How does a small helical protein hold on to a surface that is both greasy and charged? That is the problem posed by our target, a bacterial RiboL-PSP-HEPN domain-containing protein. Its helices present aromatic and aliphatic side chains, which favor burial, alongside arginines and carboxylates, which need water or a polar partner.

Here is the target: MEHKLIRTRSIIEDCQQHLDNTNSRNSIVEFYFTQYILIVLCAEVQEKIYQIVERRASTTRDVEIKNYVVSSVQRILRSVKKGEIAGFLGLFGQHIKEKLDTFLSEEEITIYNSAVEQRHNVAHKQGAQITFNELIKAVDIADKLVDSIYKALLCKKLI

And here is our starting minibinder, of 63 residues: MSEKKKKIVKISIIIIVFIVEGVFYEMSKNGDNDFPKNIKVDKEAEREIRRVFRETRRLLKKE

Modelled complex:
Amino acid sequence: MEHKLIRTRSIIEDCQQHLDNTNSRNSIVEFYFTQYILIVLCAEVQEKIYQIVERRASTTRDVEIKNYVVSSVQRILRSVKKGEIAGFLGLFGQHIKEKLDTFLSEEEITIYNSAVEQRHNVAHKQGAQITFNELIKAVDIADKLVDSIYKALLCKKLI
Amino acid sequence: MSEKKKKIVKISIIIIVFIVEGVFYEMSKNGDNDFPKNIKVDKEAEREIRRVFRETRRLLKKE
């Protein structure tokens, strides 16, 4: 299964092409692209988490238990920051949380969390305090995070 | 870059800013604790932005 953030990467690629075609790098439009892409990133990561959790819940034959697990992620998860995701995965078992915690470095977590935290600033006066290149780096880490969630919940092997 | 190309670029920037500011406006109405609405990124805005990309590319190549 491909865990890539295809929607986010598609819009990034299209934005990059437009910036190059119009020679508008380091301009106001790049700032606006960065803000919009951050919204898309958070949306796609959230969607991937829900898909992975639903897939894990589908291993049970009990529809009511499946529905409960699917509903619980939607009610409990309040952000796409790594710590919030790890906390939710811990509800499946401490070993699942510990497995998730083995994949990303402290530096990767810091970069990713800083980016998704800026989502709250997008609709506000100053906007998200992140560059286009920093956002791209965060997207690369987000891919790794989504893959890590899949591995923690659905794979018997750590690798 | 010709004066016609500069005008095309300027217009594309104005339209993109307008679309994205519309998204910001809708988000500001929903408040800060609206995590479930992350999934509901405005697909209409994405469609319109890509339309600007296509139209800009077409116009810049045509000139």

Every structure and outcome here is computed, so statements about binding describe the predicted quality of an interface, untested by experiment.

The binder's first helix lies across the target's Val29, Tyr32, Phe33 and Tyr36, while its second reaches the target's Arg7, Asp14 and His18. A script makes replacements in the best binder so far, which we call the template, and each variant is compared with that template.

Carrying Val20Ile and Phe53Ile, the binder is predicted to attach more firmly. In the first helix, Ile20 keeps valine's contacts with the target's Tyr32 and Tyr36, and its extra carbon extends its reach to Phe33. In the second, Ile53 gives up the target's Cys15 and Phe33 but stays against Asp14 and His18. Hydrogen bonds also appear from binder Ser12 to target His18 and from binder Arg57 to target Gln17. The helices may simply fit better together, though we cannot divide the credit. This variant becomes the template.

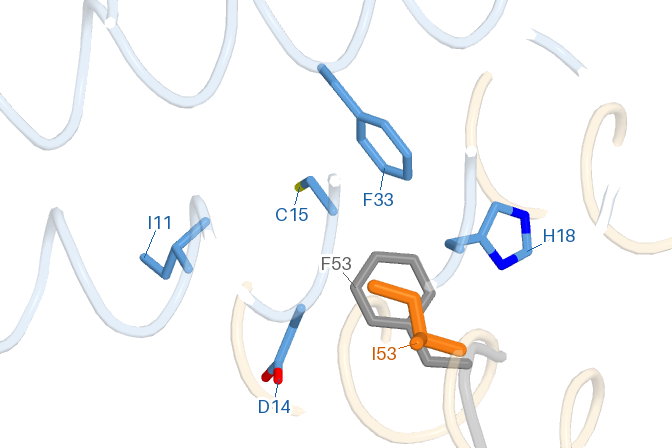
Phe53Ile near the target's Asp14, His18 and Phe33, with the old side chain gray, the new one orange and target residues blue. Throughout, dashed lines are the polar contacts of just the one model drawn; the text follows the consensus of the predictions, so the two can differ.

Predicted binding after Val17Ile and Ile39Leu is about the same. Ile17, in the first helix, adds the target's Ile28 to its contact with Tyr32. Leu39, in the second, leaves the target's Gln46, Glu47 and Tyr50 and only grazes Arg119. Gain and loss may cancel, and the template stays.

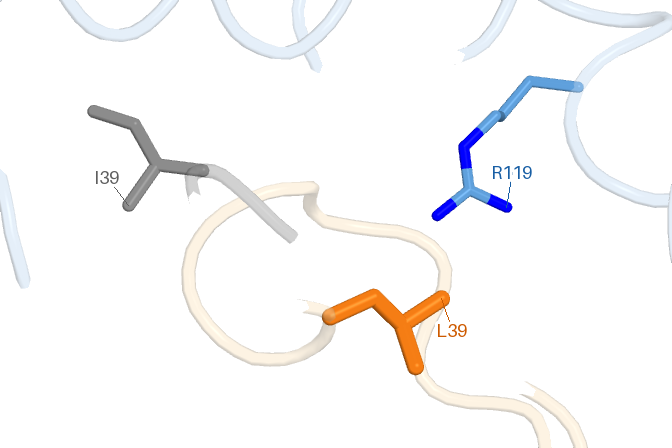
Ile39Leu near the target's Arg119, with the old binder superimposed on the new pose.

With Ile16Thr and Val41Trp, predicted affinity falls below the template's. Thr16 loses the target's His18 and brings a hydroxyl to nonpolar Val29 and Phe33. Binder Val41 lay against the target's Arg7, Val40 and Ala43, whereas the bulky tryptophan finds no lasting partner. Either loss of packing could be responsible.

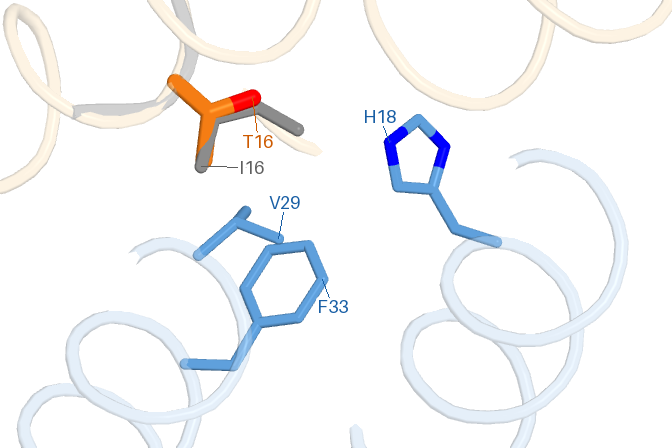
Ile16Thr beside the target's His18, Val29 and Phe33.

Once Met27Pro and Ser28Gly are made, the modelled interaction is severely undermined, and no reliable pose emerges. Binder Met27 rested on the target's Ile39 and Val122, while Ser28 had no steady partner. Proline lacks a backbone amide hydrogen and glycine is very flexible, so the pair plausibly destabilizes the first helix.

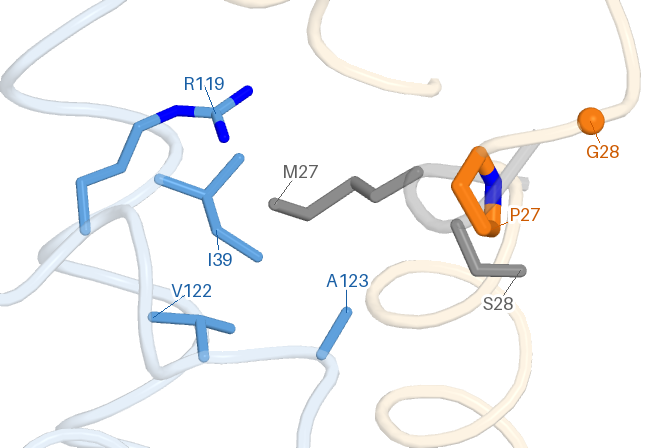
Met27Pro and Ser28Gly, with the variant overlaid on the template's pose, near the target's Ile39 and Val122.

With Val17Ser and Phe24Trp, we expect the binder to hold far less firmly. Ser17 still meets the target's Tyr32, but offers less nonpolar surface. Binder Phe24, in the first helix, sat among the target's Tyr32, Gln35, Ile39 and Val122, and tryptophan trades Ile39 for Phe31. These modest shifts do not fully explain so large a drop.

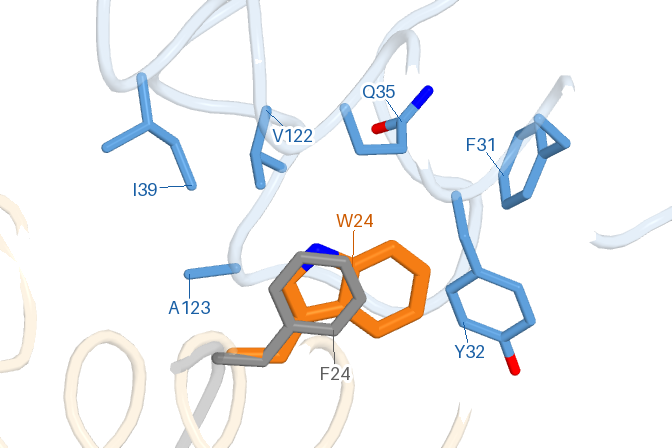
Phe24Trp among the target's Phe31, Tyr32, Gln35, Ile39 and Val122.

After Asp32Glu and Asn38Ser, computed binding is essentially unchanged. In the binder's loop, Glu32 gains a backbone hydrogen bond with the target's Arg119, which aspartate only brushed. The shorter Ser38 loses asparagine's hydrogen bonds to the target's Gln46 and Arg119. This may be an even trade, and we keep the template.

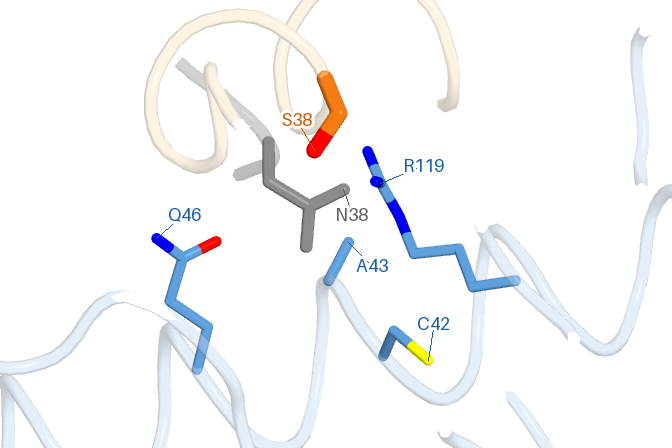
Asn38Ser near the target's Gln46 and Arg119.

Val17Ile with Phe35Leu roughly retains the template's predicted affinity. Ile17 again reaches the target's Ile28. In the second helix, Phe35 covered the target's Gln46 and Leu77 through Val80, where leucine makes only glancing contact. That ring may be dispensable, or Ile17 may compensate. Neither replacement is kept.

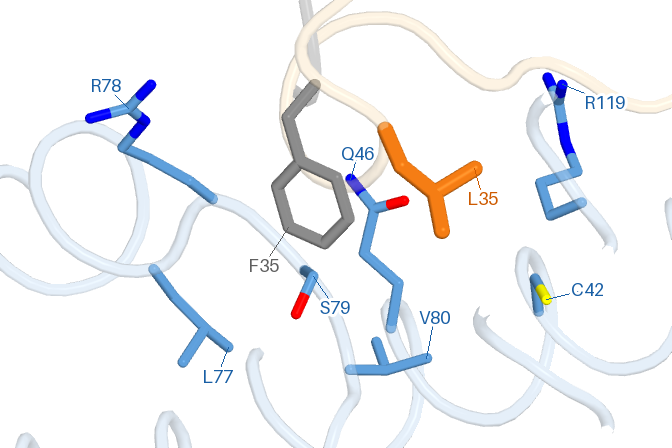
Phe35Leu beside the target's Gln46 and Leu77 through Val80.

Once Val17Ile and Asp42Ile are made, the predicted interaction is strengthened. Ile17 adds the target's Ile28 as before. In the second helix, Asp42 scarcely met the target's Tyr36, but isoleucine packs against Tyr36 and Ile39 and makes a backbone hydrogen bond with the tyrosine. A hydrocarbon plausibly suits this patch better than a carboxylate, which is costly to strip of water. Meanwhile, binder Asp32 forms a salt bridge with target Arg119, and binder Phe35 shifts toward target Ala43 and Glu47. The earlier Ile17 variants hint that position 42 makes the difference, but nothing isolates it. Both replacements enter the template.

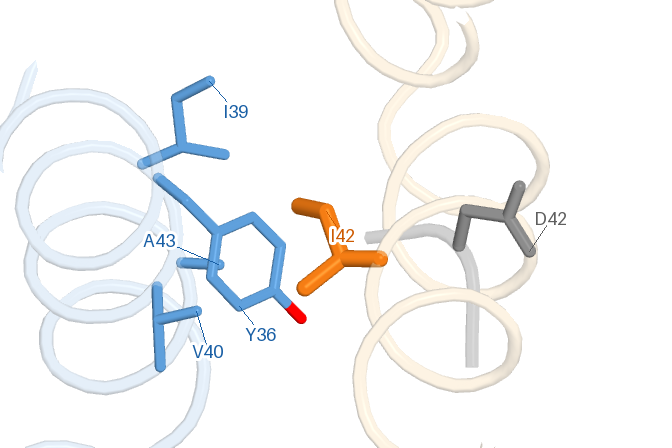
Asp42Ile beside the target's Tyr36 and Ile39.

Carrying Ile20Lys and Glu21Gln, the binder is expected to attach far less firmly, and it finds no trustworthy pose. Lysine brings a charge to where isoleucine nestled among the target's Tyr32, Phe33 and Tyr36, a likely penalty. Glutamine also alters the binder group that hydrogen-bonded to target Tyr32.

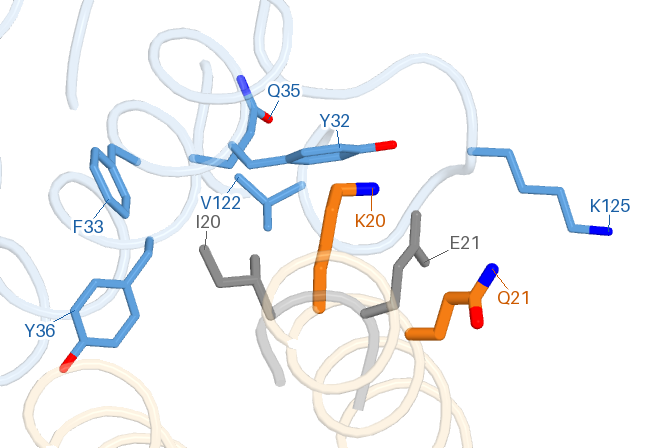
Ile20Lys and Glu21Gln near the target's Tyr32, Phe33 and Tyr36.

Modelled binding after Ile42Val and Ile49Met is weaker. Val42 keeps the target's Tyr36 but exchanges Ile39 for Val40. Further along the second helix, Met49 adds the target's Phe33 to Tyr36. Valine's shorter reach or methionine's flexibility may cost something, but the contacts do not settle it.

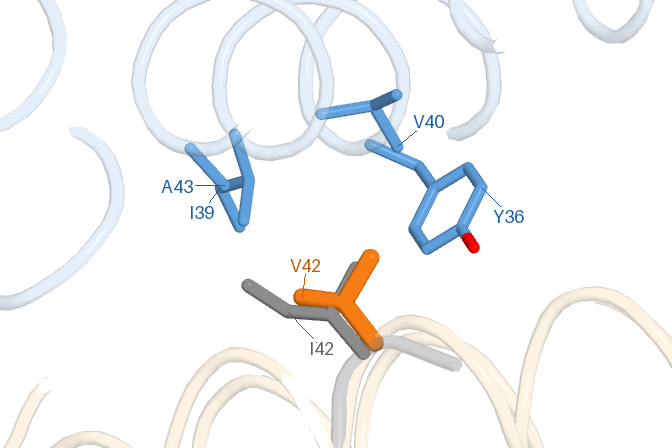
Ile42Val near the target's Tyr36, Ile39 and Val40.

With Phe24Leu and Met27Phe, predicted affinity stays near the template's. Leu24 keeps only the target's Val122, while Phe27 adds the target's Arg119 to methionine's contact with Ile39. The new ring might make up for the old, or position 24 may matter less than its contacts suggest. The template stands.

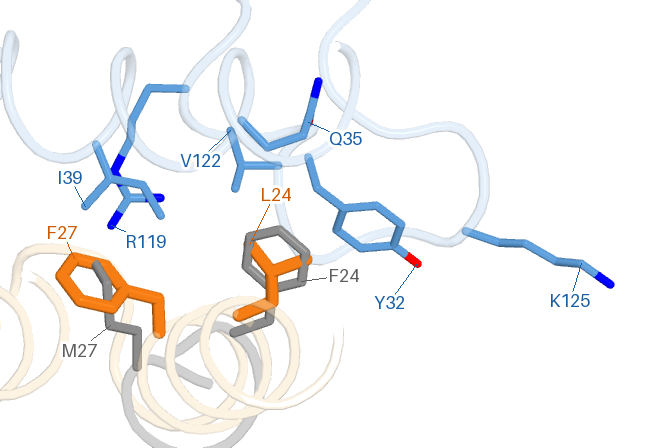
Phe24Leu and Met27Phe near the target's Ile39, Arg119 and Val122.

Once Glu21Asp and Ile42Thr are made, the computed interaction is undermined. The shorter Asp21 loses the hydrogen bond to the target's Tyr32. The more polar Thr42 keeps its backbone hydrogen bond with target Tyr36 but no longer packs on the ring. Either change could loosen the hold on these tyrosines.

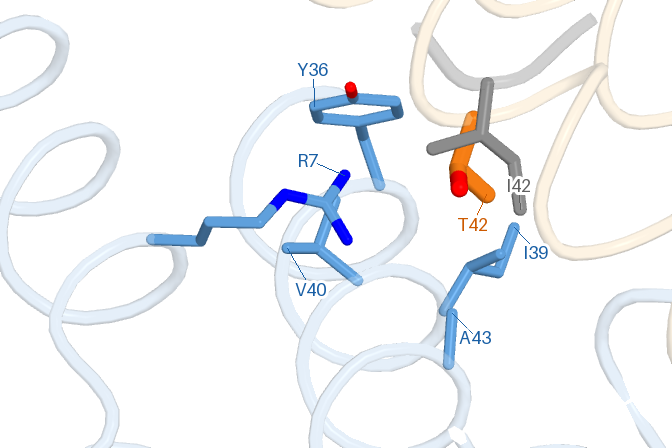
Ile42Thr beside the target's Tyr36 and Ile39.

Bearing Phe24Lys and Asn33Gln, the binder should attach about as firmly, by prediction. Lys24 abandons most of phenylalanine's partners, but lies on the target's Val122 and hydrogen-bonds to its backbone. In the loop, Gln33 loses asparagine's hydrogen bond to target Arg78. Position 24 apparently has room for a polar tip, though we keep the template.

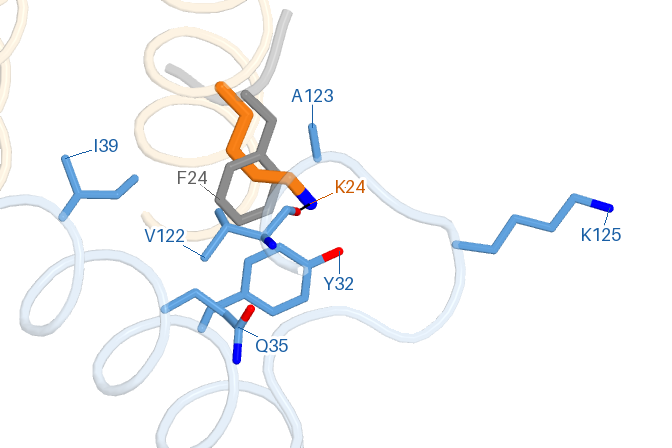
Phe24Lys near the target's Tyr32, Ile39 and Val122.

Predicted binding after Asp32Ser and Asn33Tyr is much the same. Ser32 gives up the salt bridge to the target's Arg119, while Tyr33 preserves a hydrogen bond to target Arg78 and adds packing. These loop contacts seem negotiable, and neither replacement goes forward.

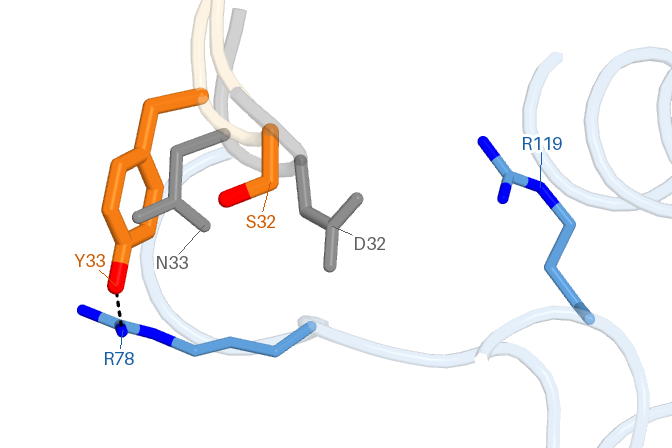
Asn33Tyr and Asp32Ser near the target's Arg78 and Arg119.

Ile20Ala with Phe24Ile sharply diminishes the modelled affinity. Ala20 keeps the target's Tyr32 but loses Phe33 and Tyr36, and Ile24 retreats to the target's Val122 and Lys125. Since leucine and lysine were tolerated at 24, a gap left at 20 is the likelier cause, although the pair is not separated.

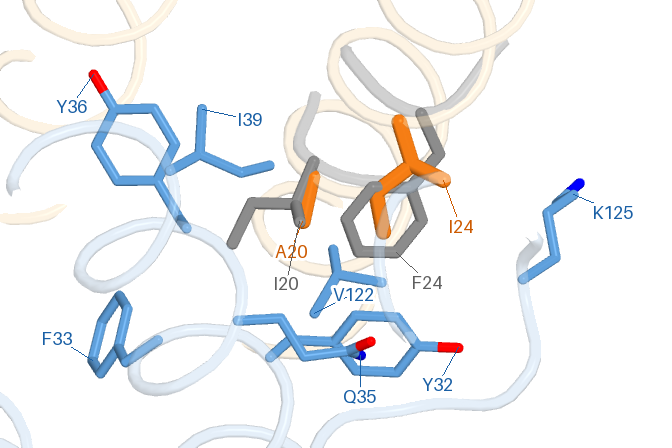
Phe24Ile and Ile20Ala near the target's Tyr32, Phe33, Tyr36 and Val122.

Once Ile13Val and Thr56Ala are made, the predicted interaction is largely preserved. Val13, in the first helix, still meets the target's Val29, while Ala56, in the second, only skims the His18 that threonine packed against. These outlying positions seem to tolerate trimming, and the template is unchanged.

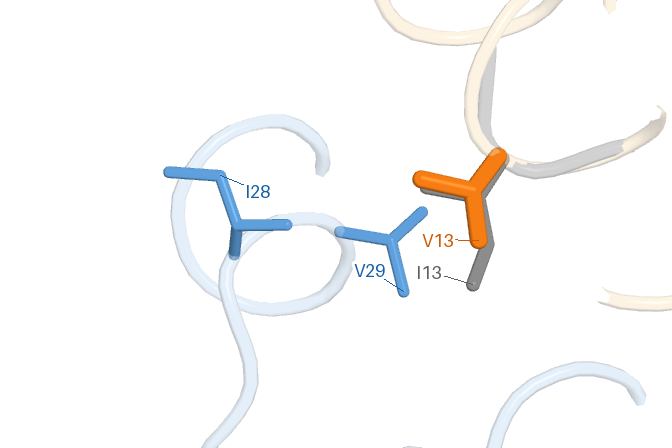
Ile13Val beside the target's Ile28 and Val29.

Carrying Ile17Tyr and Ile39Tyr, the binder is expected to hold with roughly equal firmness. Tyr17 keeps the target's Tyr32 but loses Ile28. Tyr39 adds hydrogen bonds to the target's Arg7 and Glu47, where isoleucine only packed on Glu47. However, binder Ile20 leaves target Phe33, and binder Glu21 loses its hydrogen bond. The changes may offset each other, and we retain the template.

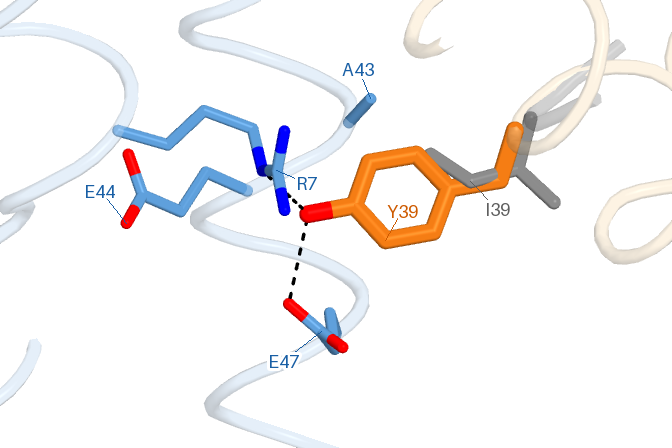
Ile39Tyr near the target's Arg7, Ala43 and Glu47.

Computed binding after Ile20Met and Lys43Val is weaker. Met20 touches the same target aromatics as isoleucine, though with a more flexible chain. In the second helix, Val43 removes a like charge near the target's Arg7, but also the salt bridge to Glu47. That lost bridge or a looser fit at 20 could explain the decline.

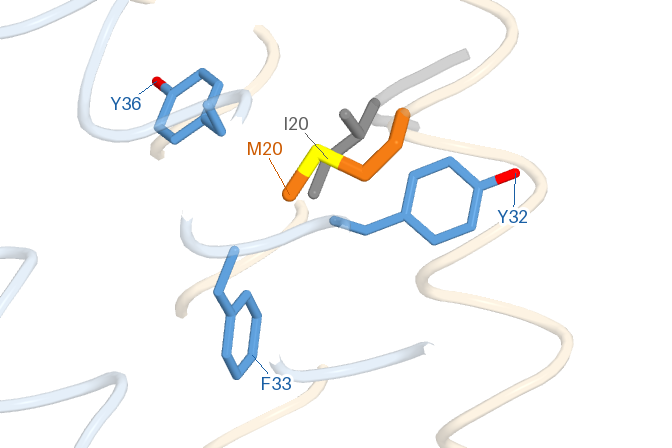
Ile20Met among the target's Tyr32, Phe33 and Tyr36.

With Phe24Trp and Asn33Val, predicted affinity is diminished. Of phenylalanine's target partners, Trp24 keeps only Val122, and Val33 cannot make asparagine's hydrogen bond to target Arg78. Losing that bond was tolerated earlier, whereas both variants with Trp24 fare worse, which suggests that the larger ring fits poorly.

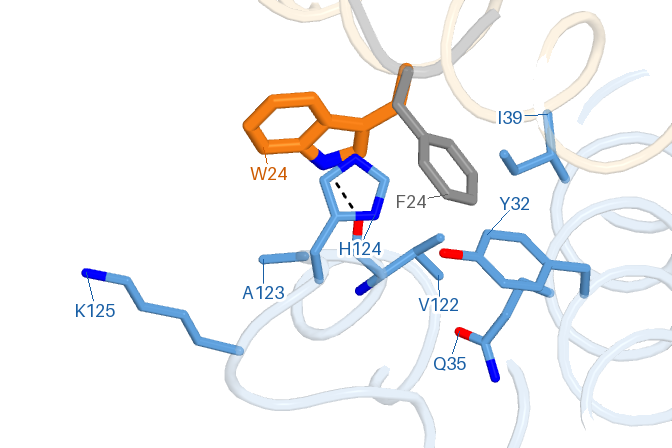
Phe24Trp near the target's Tyr32, Ile39 and Val122.

The best design overall therefore carries Val17Ile, Val20Ile, Asp42Ile and Phe53Ile. Its modelled interface is confident, and it is predicted to bind far better than the starting design.

Here is its sequence: MSEKKKKIVKISIIIIIFIIEGVFYEMSKNGDNDFPKNIKVIKEAEREIRRVIRETRRLLKKE

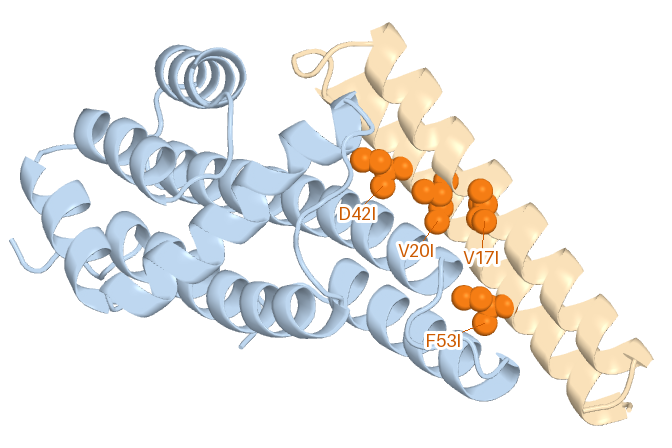
The final complex, with the target pale blue, the binder pale orange and the side chains that differ from the start as orange spheres.

So what does this target want? Remembering that replacements came in pairs, the predictions favor aliphatic packing around the target's Tyr32, Phe33 and Tyr36. That means isoleucine at binder positions 20 and 42, supported by Ile16, Ile17 and Ile49, with Ile53 against the target's His18. They also favor keeping the binder's Glu21 for target Tyr32 and its Lys43 for target Glu47. Binder Glu46 and Arg50 pair with target Arg7 and Asp14, though neither was varied.

There appears to be more freedom in the binder's loop and at positions 13, 24, 35, 39 and 56. The predictions argue against lysine, alanine or methionine at 20, smaller or polar side chains at 16 and 42, tryptophan at 24 or 41, and a proline and glycine pair in the first helix.